# Designing a minibinder for a DUF1840 protein

The target is a DUF1840 domain-containing protein from Alcaligenaceae, and the sequence shown may represent a single domain.

Target sequence: MIVTFRSKAAGAVIMLGEHAKPLLELAGKPSDIAGGTRGVFTPEQLGEAIRRIEAALGNERDPQFDETDPVEKEKAARYVGLKQRAFPLLDMLRKAHEQQVNVTWES

Starting design, a 63-residue minibinder: MTEEDRKKLEEIFERYFKPADEDDSDEAIEKVIKEYSKSYLNLKNMSLKTFRYQRKYLKSLLQ

Structure prediction before any mutation:
Amino acid sequence: MIVTFRSKAAGAVIMLGEHAKPLLELAGKPSDIAGGTRGVFTPEQLGEAIRRIEAALGNERDPQFDETDPVEKEKAARYVGLKQRAFPLLDMLRKAHEQQVNVTWES
Amino acid sequence: MTEEDRKKLEEIFERYFKPADEDDSDEAIEKVIKEYSKSYLNLKNMSLKTFRYQRKYLKSLLQ
């Protein structure tokens, strides 16, 4: 399942549903909504969603790679973890909050 | 990831992100953003940093 996040304030964010669900749960959506086919953050919900995601990301650590090893350096260059997946969505939420517009998602 | 999902992501990557993949300069990415500024992806409002992260994300799924 592919989930597309949209807002007037930002370019679309595309991710797999399995990656979108934990971010939506962190942002405050119940599991049935976060795993569902569509939803919305209204302007009134954006501030708390941003704060929740920021708090959760502050506790995350990226894996360490030994970049003196060419195999490890290639792994580091390809690494996409929770923080990297979260950044485009967090950027959208911040811009939508600033402009007081919705963020929606659908699959 | 289902095969249907993979095909959709490949089409998105090839249309919107691959043209700048060989040239990771700000100028190359800005050219893609301008070309597709009225697309359904709303690229005119996508920051360069977000574009690079989305490209990296899609590449990781398609490898």

The site combines two parts of the target: an N-terminal stretch, mostly strands and loops, from Met1 to His19, and a largely helical stretch from Ala76 to Lys95.

All structures and binding outcomes here are computed predictions, untested by experiment. Each variant is made from, and compared with, the working design, meaning the best design so far.

## 1. Asparagine 45 to lysine

Binder Asn45, in a loop, touches target Ala10 and hydrogen-bonds to the backbones of Lys8 and Gly11. Would lysine strengthen the predicted grip?

Result: No, predicted binding stays roughly where it was, and asparagine remains. Lysine loses the bond to target Lys8 but adds contact with Ala9. The Gly11 bond survives, probably because it joins backbone to backbone.

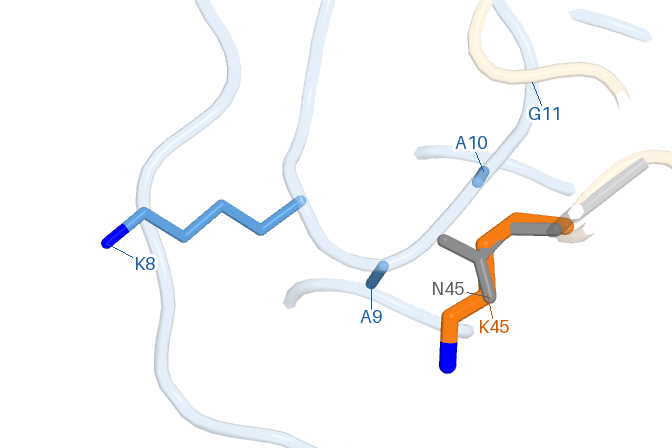
Binder asparagine 45 (gray) to lysine (orange), with target Lys8, Ala9, Ala10 and Gly11 in blue. Only one of the repeated predictions is pictured each time, with dashes for its possible hydrogen bonds; some don't hold up in repeat predictions, and the text doesn't count them.

## 2. Aspartate 5 to isoleucine

In the binder's first helix, Asp5 rests against target Met1 and Ile2 and hydrogen-bonds to the Met1 backbone. If it became isoleucine, would predicted binding suffer?

Result: No, it is expected to hold steady, and aspartate stays. Isoleucine touches both residues without the hydrogen bond, while the binder's own Met1 leaves target Leu16. The bond appears to contribute little.

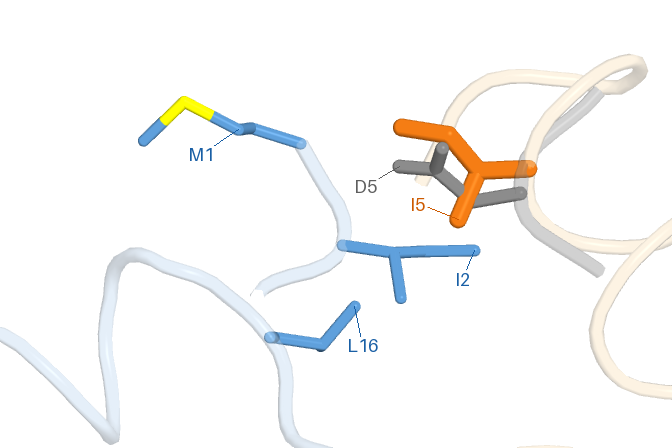
Binder aspartate 5 to isoleucine, with target Met1, Ile2 and Leu16.

## 3. Lysine 49 to arginine

Lys49, in the binder's third helix, lies against target Phe87. Is a change to arginine predicted to enhance affinity, reduce it or be neutral?

Result: It is predicted to be neutral and is not kept. Arginine also meets target Phe87, with a few contacts shifting elsewhere. Either long, positive side chain seems able to cover the ring.

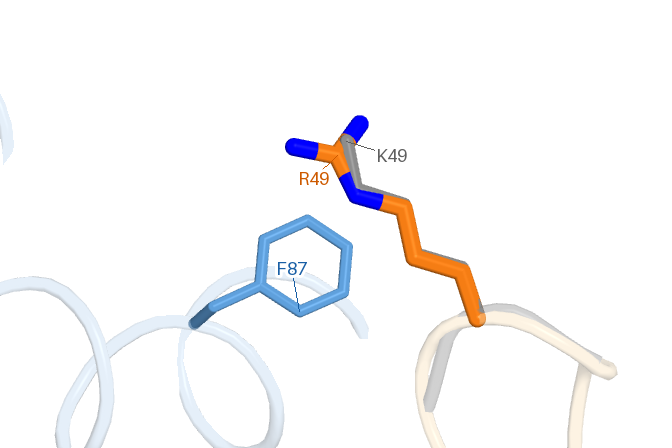
Binder lysine 49 to arginine, with target Phe87.

## 4. Methionine 46 to serine

The binder's loop residue Met46 sits against target Gly11. How does a serine variant's modelled binding compare with the working design's?

Result: Modelled binding is about the same, so methionine remains. Serine only grazes Gly11, and the loop loses hydrogen bonds to target Ser7, Ala10 and Gly11. Gains elsewhere, including a bond from binder Tyr40 to target Thr4, may compensate.

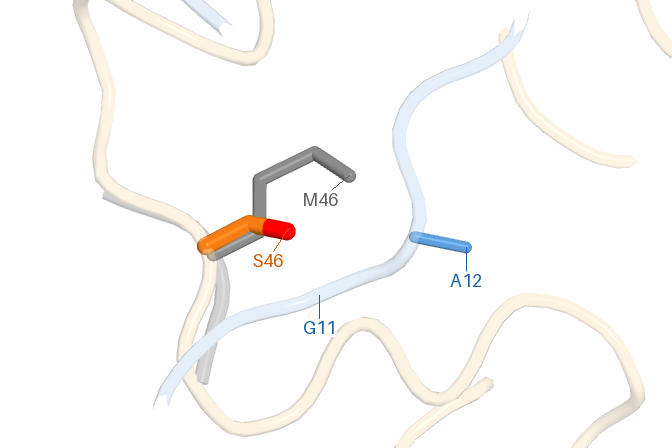
Binder methionine 46 to serine, with target Gly11 and Ala12.

## 5. Tyrosine 57 to tryptophan

Tyr57, in the binder's third helix, nestles among target Met15, His19, Val80 and Arg85, hydrogen-bonding to His19 and the Leu16 backbone. Would tryptophan strengthen the predicted grip?

Result: No, the predicted grip weakens, and tyrosine stays. Tryptophan touches only target Ile14 and Met15, although binder Gln54 gains a bond to the target's Ala12 backbone. The larger ring, lacking a hydroxyl, probably cannot reproduce tyrosine's fit and hydrogen bonds.

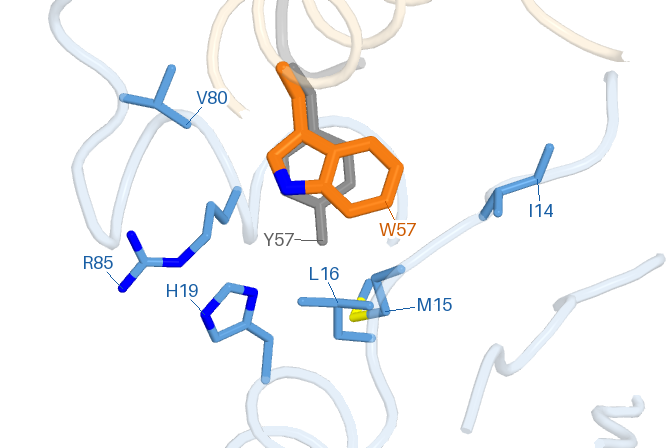
Binder tyrosine 57 to tryptophan, with target Ile14, Met15, Leu16, His19, Val80 and Arg85.

## 6. Tyrosine 53 to histidine

Binder Tyr53, also in the third helix, contacts target Gln84, Phe87 and Pro88. If it became histidine, would predicted binding suffer?

Result: No, predicted binding actually improves, and this variant becomes the working design. Histidine touches the same residues, while binder Tyr57 loses contact with target Val80. A smaller, more polar ring may sit more comfortably here, but the contacts alone do not explain the gain.

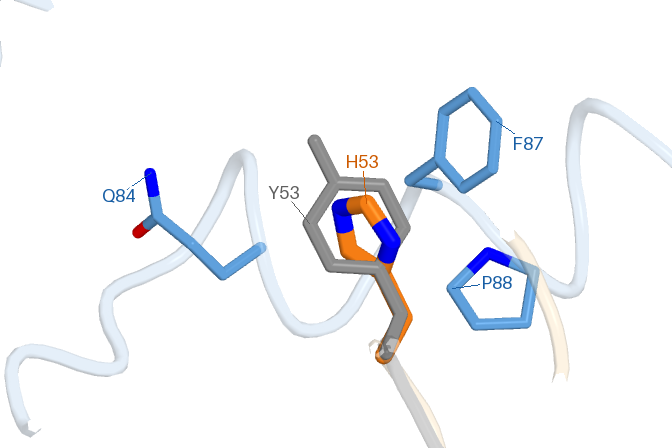
Binder tyrosine 53 to histidine, with target Gln84, Phe87 and Pro88.

## 7. Tyrosine 57 to phenylalanine

Binder Tyr57 now touches target Met15, His19 and Arg85, still bonding to His19 and the Leu16 backbone. Is phenylalanine expected to raise affinity, lower it or leave it alone?

Result: Predicted affinity falls sharply, and the change is dropped. The variant yields no reliable bound structure, so its contacts cannot be read. Since phenylalanine lacks only the hydroxyl, that group's hydrogen bonds probably help anchor the binder. Why tryptophan costs less is unclear.

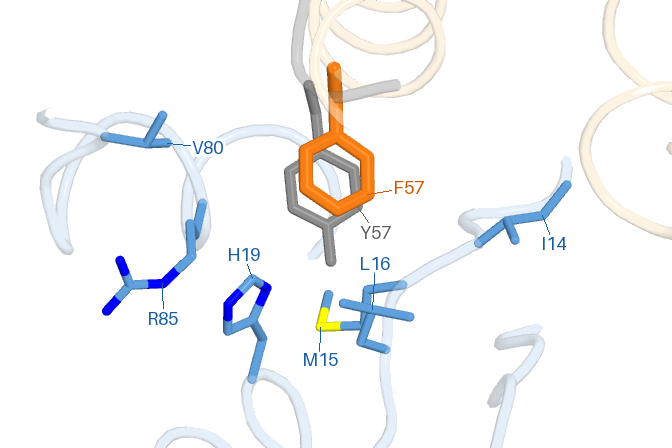
Binder tyrosine 57 to phenylalanine, with target Met15, Leu16, His19 and Arg85 among the residues drawn.

## 8. Aspartate 5 to isoleucine, with His53 present

Binder Asp5 still touches target Met1 and Ile2 and bonds to the Met1 backbone. How does isoleucine here compare with the updated working design?

Result: It is predicted to bind about equally well, and aspartate stays. As before, isoleucine keeps both neighbours but loses the bond, and binder Met1 parts from target Leu16. This supports the inference that the bond is dispensable.

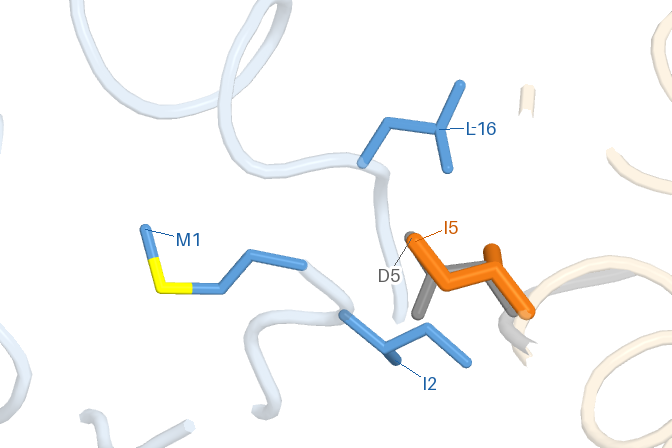
Binder aspartate 5 to isoleucine, beside target Met1, Ile2 and Leu16.

## 9. Threonine 50 to tyrosine

Thr50, in the binder's third helix, touches target Pro88 and hydrogen-bonds to Asp91. Would tyrosine tighten the modelled grip?

Result: No, the modelled grip is far weaker, so threonine remains. Tyrosine keeps Pro88 and gives up Asp91, reaching across to bond with the target backbone at Gly11, Ala12 and Val13. Binder Gln54 loses contact with target Val13, and binder Lys56 no longer rests against target Tyr79. The bulky ring probably disturbs how the helix sits, outweighing its new bonds.

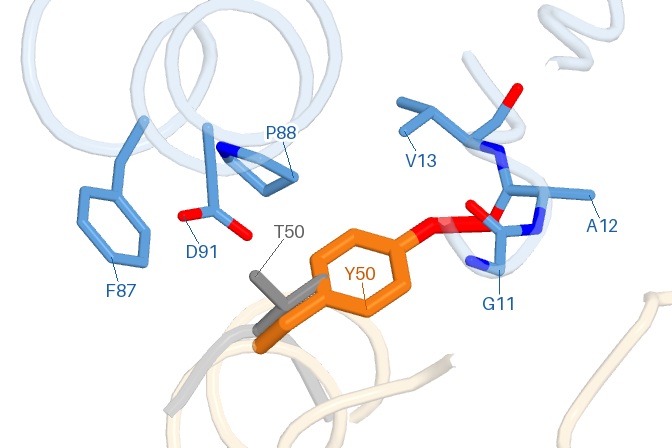
Binder threonine 50 to tyrosine, with target Gly11, Ala12, Val13, Phe87, Pro88 and Asp91.

## 10. Aspartate 5 to glutamate

Binder Asp5 offers a short acidic side chain to the target's Met1 backbone and touches Met1 and Ile2. If it became glutamate, would predicted binding suffer?

Result: No, predicted binding holds steady, and the working design is unchanged. Glutamate makes the same contacts and hydrogen bond, suggesting there is room for its extra length.

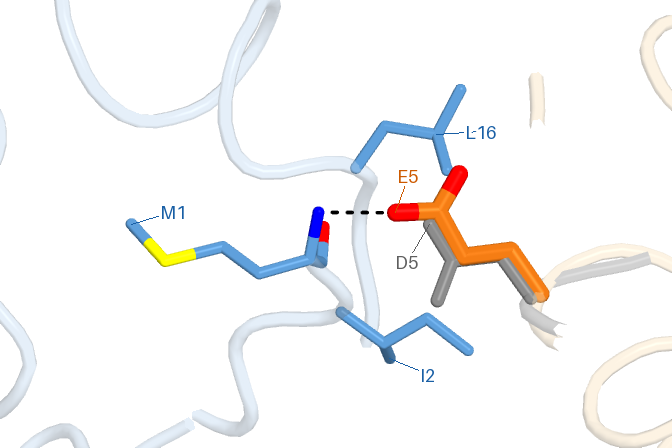
Binder aspartate 5 to glutamate, with target Met1, Ile2 and Leu16.

## 11. Lysine 56 to arginine

Lys56, in the binder's third helix, lies along target Arg78, Tyr79 and Val80 and bonds to the backbones of Ala77 and Tyr79. Does arginine enhance, reduce or preserve computed affinity?

Result: It reduces computed affinity and is not kept. Arginine retains only the bond to Tyr79. With the charge unchanged, the likely cause is shape: its broad, flat end may fit this backbone less well than lysine's compact amino group.

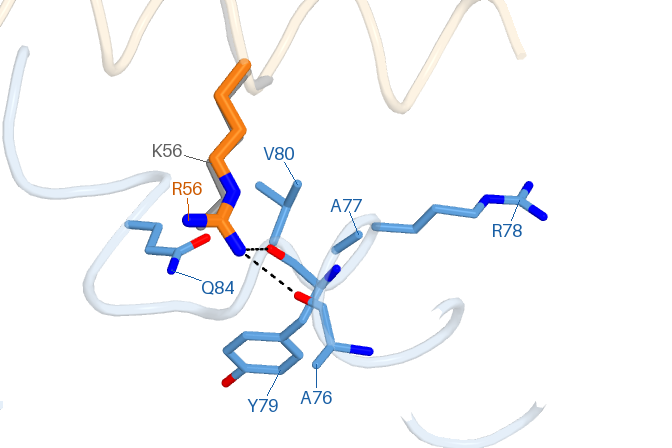
Binder lysine 56 to arginine, with target Ala76 through Val80 and Gln84.

## 12. Lysine 56 to isoleucine

Binder Lys56 reaches the target backbone at Ala77 and Tyr79 while resting against Arg78 through Val80. How does an isoleucine variant compare with the working design?

Result: It is predicted to bind more weakly, so lysine stays. Isoleucine makes no lasting contact with the target, and binder His53 loses touch with target Gln84. A branched, nonpolar side chain cannot form lysine's hydrogen bonds and is probably too short to replace its packing.

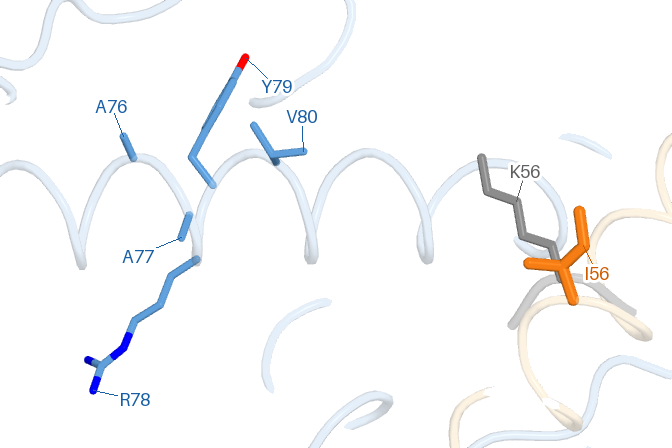
Binder lysine 56 to isoleucine, with target Ala76 through Val80.

## 13. Threonine 50 to isoleucine

Binder Thr50 meets target Pro88 and bonds to Asp91. Would isoleucine strengthen the predicted grip?

Result: No, predicted binding stays about level, and threonine remains. Isoleucine touches target Phe87, Pro88 and Asp91 without the hydrogen bond. Binder His53 trades packing against target Gln84 for a bond to its backbone, and binder Lys56 loses target Ala77 and Arg78. The gains may offset the losses, which points to bulk as tyrosine's main problem here.

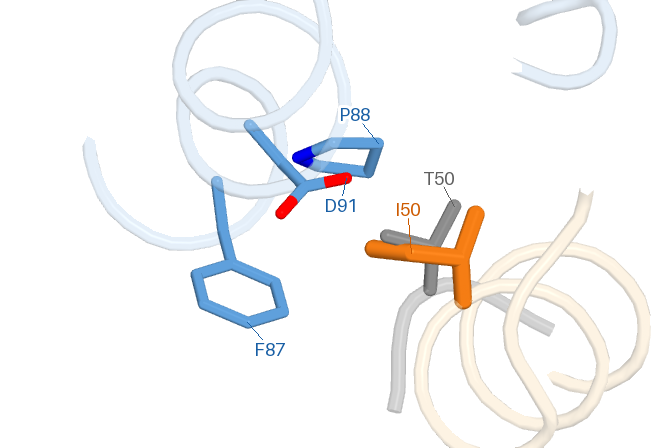
Binder threonine 50 to isoleucine, with target Phe87, Pro88 and Asp91.

## 14. Asparagine 45 to glycine

In the binder's loop, Asn45 touches target Ala10 and bonds to the backbones of Lys8 and Gly11. If it became glycine, would predicted binding suffer?

Result: No, predicted binding improves, and Gly45 joins His53 in the working design. Glycine only brushes the target, but its neighbours rearrange. Binder Asn42 releases target Ser7 and Ala10 and takes over binder Leu41's backbone bond with target Ala12. Binder Lys44 pairs backbones with target Gly11, and binder Ser47 bonds to target Asp91. Glycine's flexibility may allow a loop shape that asparagine and lysine disfavor.

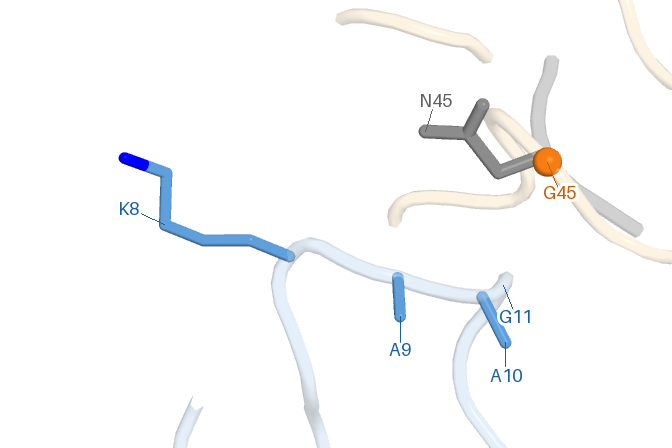
Binder asparagine 45 to glycine, with target Lys8 through Gly11.

## 15. Lysine 8 to isoleucine

The binder's Lys8, in its first helix, leans on target Ile2. Is isoleucine predicted to be affinity-enhancing, affinity-reducing or neutral?

Result: The prediction is neutral, and lysine stays. Isoleucine keeps the Ile2 contact, so lysine's hydrocarbon stem may already supply the nonpolar surface needed.

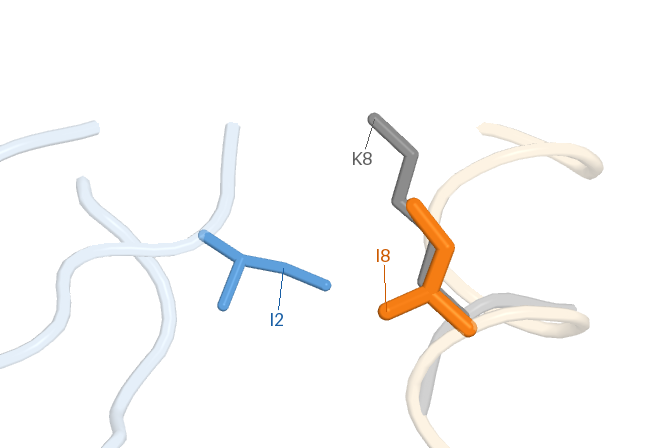
Binder lysine 8 to isoleucine, with target Ile2.

## 16. Tyrosine 57 to leucine

Binder Tyr57 contacts target Met15, His19 and Arg85, with hydrogen bonds to His19 and the Leu16 backbone. How does a leucine variant compare with the working design?

Result: Its modelled binding is weaker, and tyrosine remains. Leucine instead touches target Val80, Gln84, Arg85 and Pro88. Among other shifts, binder Ser47 loses its bond to target Asp91. Like the other replacements here, leucine lacks the hydroxyl, and nonpolar contact apparently cannot make up for it.

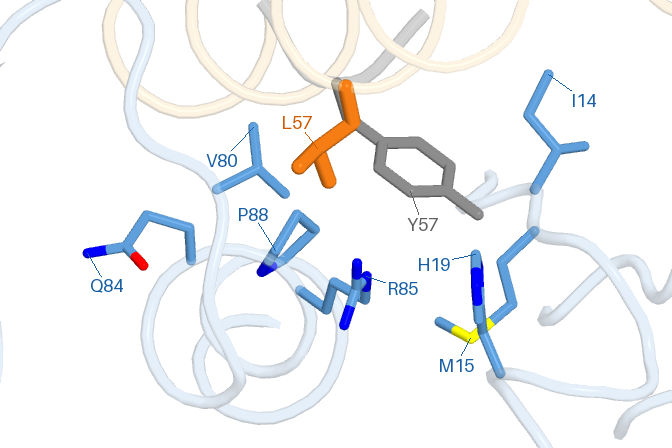
Binder tyrosine 57 to leucine, with target Ile14, Met15, His19, Val80, Gln84, Arg85 and Pro88.

## 17. Lysine 49 to glutamine

Binder Lys49 rests against target Phe87. Would glutamine strengthen the computed grip?

Result: No, computed binding is roughly unchanged, and lysine stays. Glutamine touches Phe87 as lysine and arginine do, suggesting that this contact needs no positive charge.

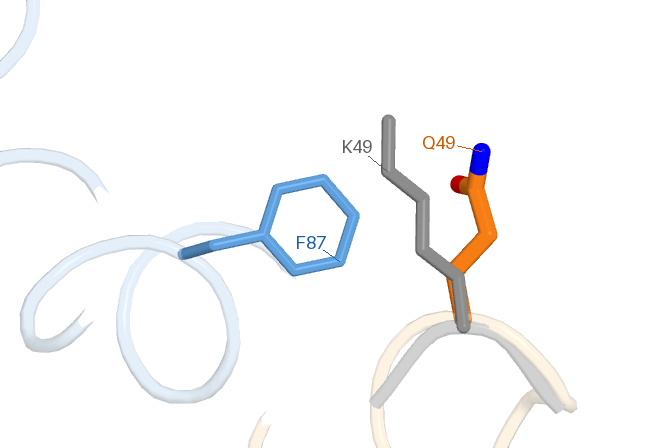
Binder lysine 49 to glutamine, with target Phe87.

## 18. Tyrosine 40 to lysine

Binder Tyr40, in the loop, hydrogen-bonds through its backbone to target Arg6. If it became lysine, would predicted binding suffer?

Result: No, binding is predicted to improve, and Lys40 enters the working design. Lysine makes the same backbone bond and nothing new, so the contacts do not explain the gain.

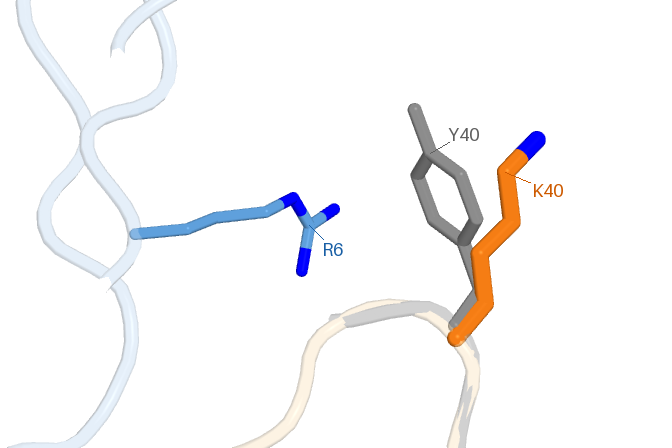
Binder tyrosine 40 to lysine, with target Arg6.

## 19. Lysine 56 to tyrosine

Binder Lys56 still lies along target Arg78 through Val80, bonding to the Ala77 and Tyr79 backbones. Does tyrosine enhance, reduce or preserve predicted affinity?

Result: It reduces predicted affinity and is dropped. Tyrosine finds no stable partner on the target. Binder Ser47 loses its bond to target Asp91, and binder His53 and Gln54 leave target Pro88. The rigid ring probably cannot follow lysine's path to the backbone.

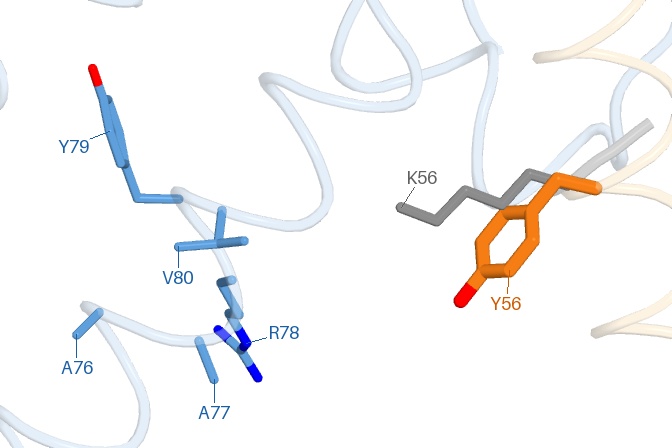
Binder lysine 56 to tyrosine, with target Ala76 through Val80.

## The final design

The best design is variant 18, which combines tyrosine 53 to histidine, asparagine 45 to glycine and tyrosine 40 to lysine. It is predicted to bind far better than the starting design, and its interface is modelled with confidence.

Final sequence: MTEEDRKKLEEIFERYFKPADEDDSDEAIEKVIKEYSKSKLNLKGMSLKTFRHQRKYLKSLLQ

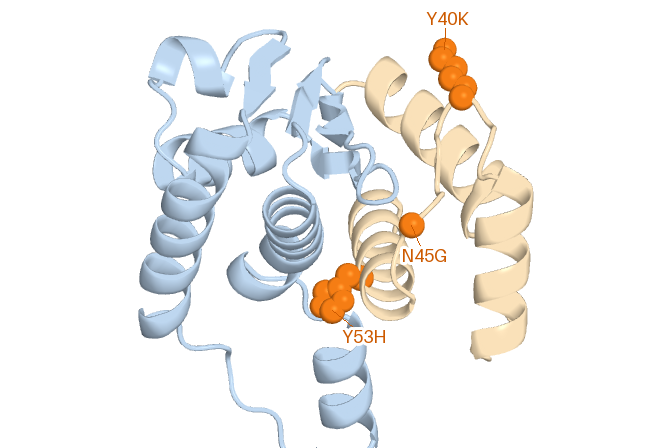
The final complex, with the target pale blue, the binder pale orange and side chains that differ from the start as orange spheres.

## What this target wants from a binder

The predictions favor a third helix anchored by Tyr57 and Lys56. Tyrosine's hydroxyl reaches target His19 and the Leu16 backbone, while lysine's slender chain reaches the target backbone at Ala77 and Tyr79. Every replacement tried at either position weakens predicted binding, even close chemical relatives. Near target Pro88, the predictions prefer histidine to tyrosine at binder position 53 and a compact residue, threonine or isoleucine, at 50.

In the binder's loop, they favor glycine at 45, with neighbouring backbone pairing to target Gly11 and Ala12, and lysine over tyrosine at 40 for reasons that remain unclear. Binder positions 5, 8, 46 and 49 tolerate the changes tried without benefit. Above all, the predictions argue against removing the hydroxyl at binder position 57, replacing lysine at 56 or placing a bulky ring at 50.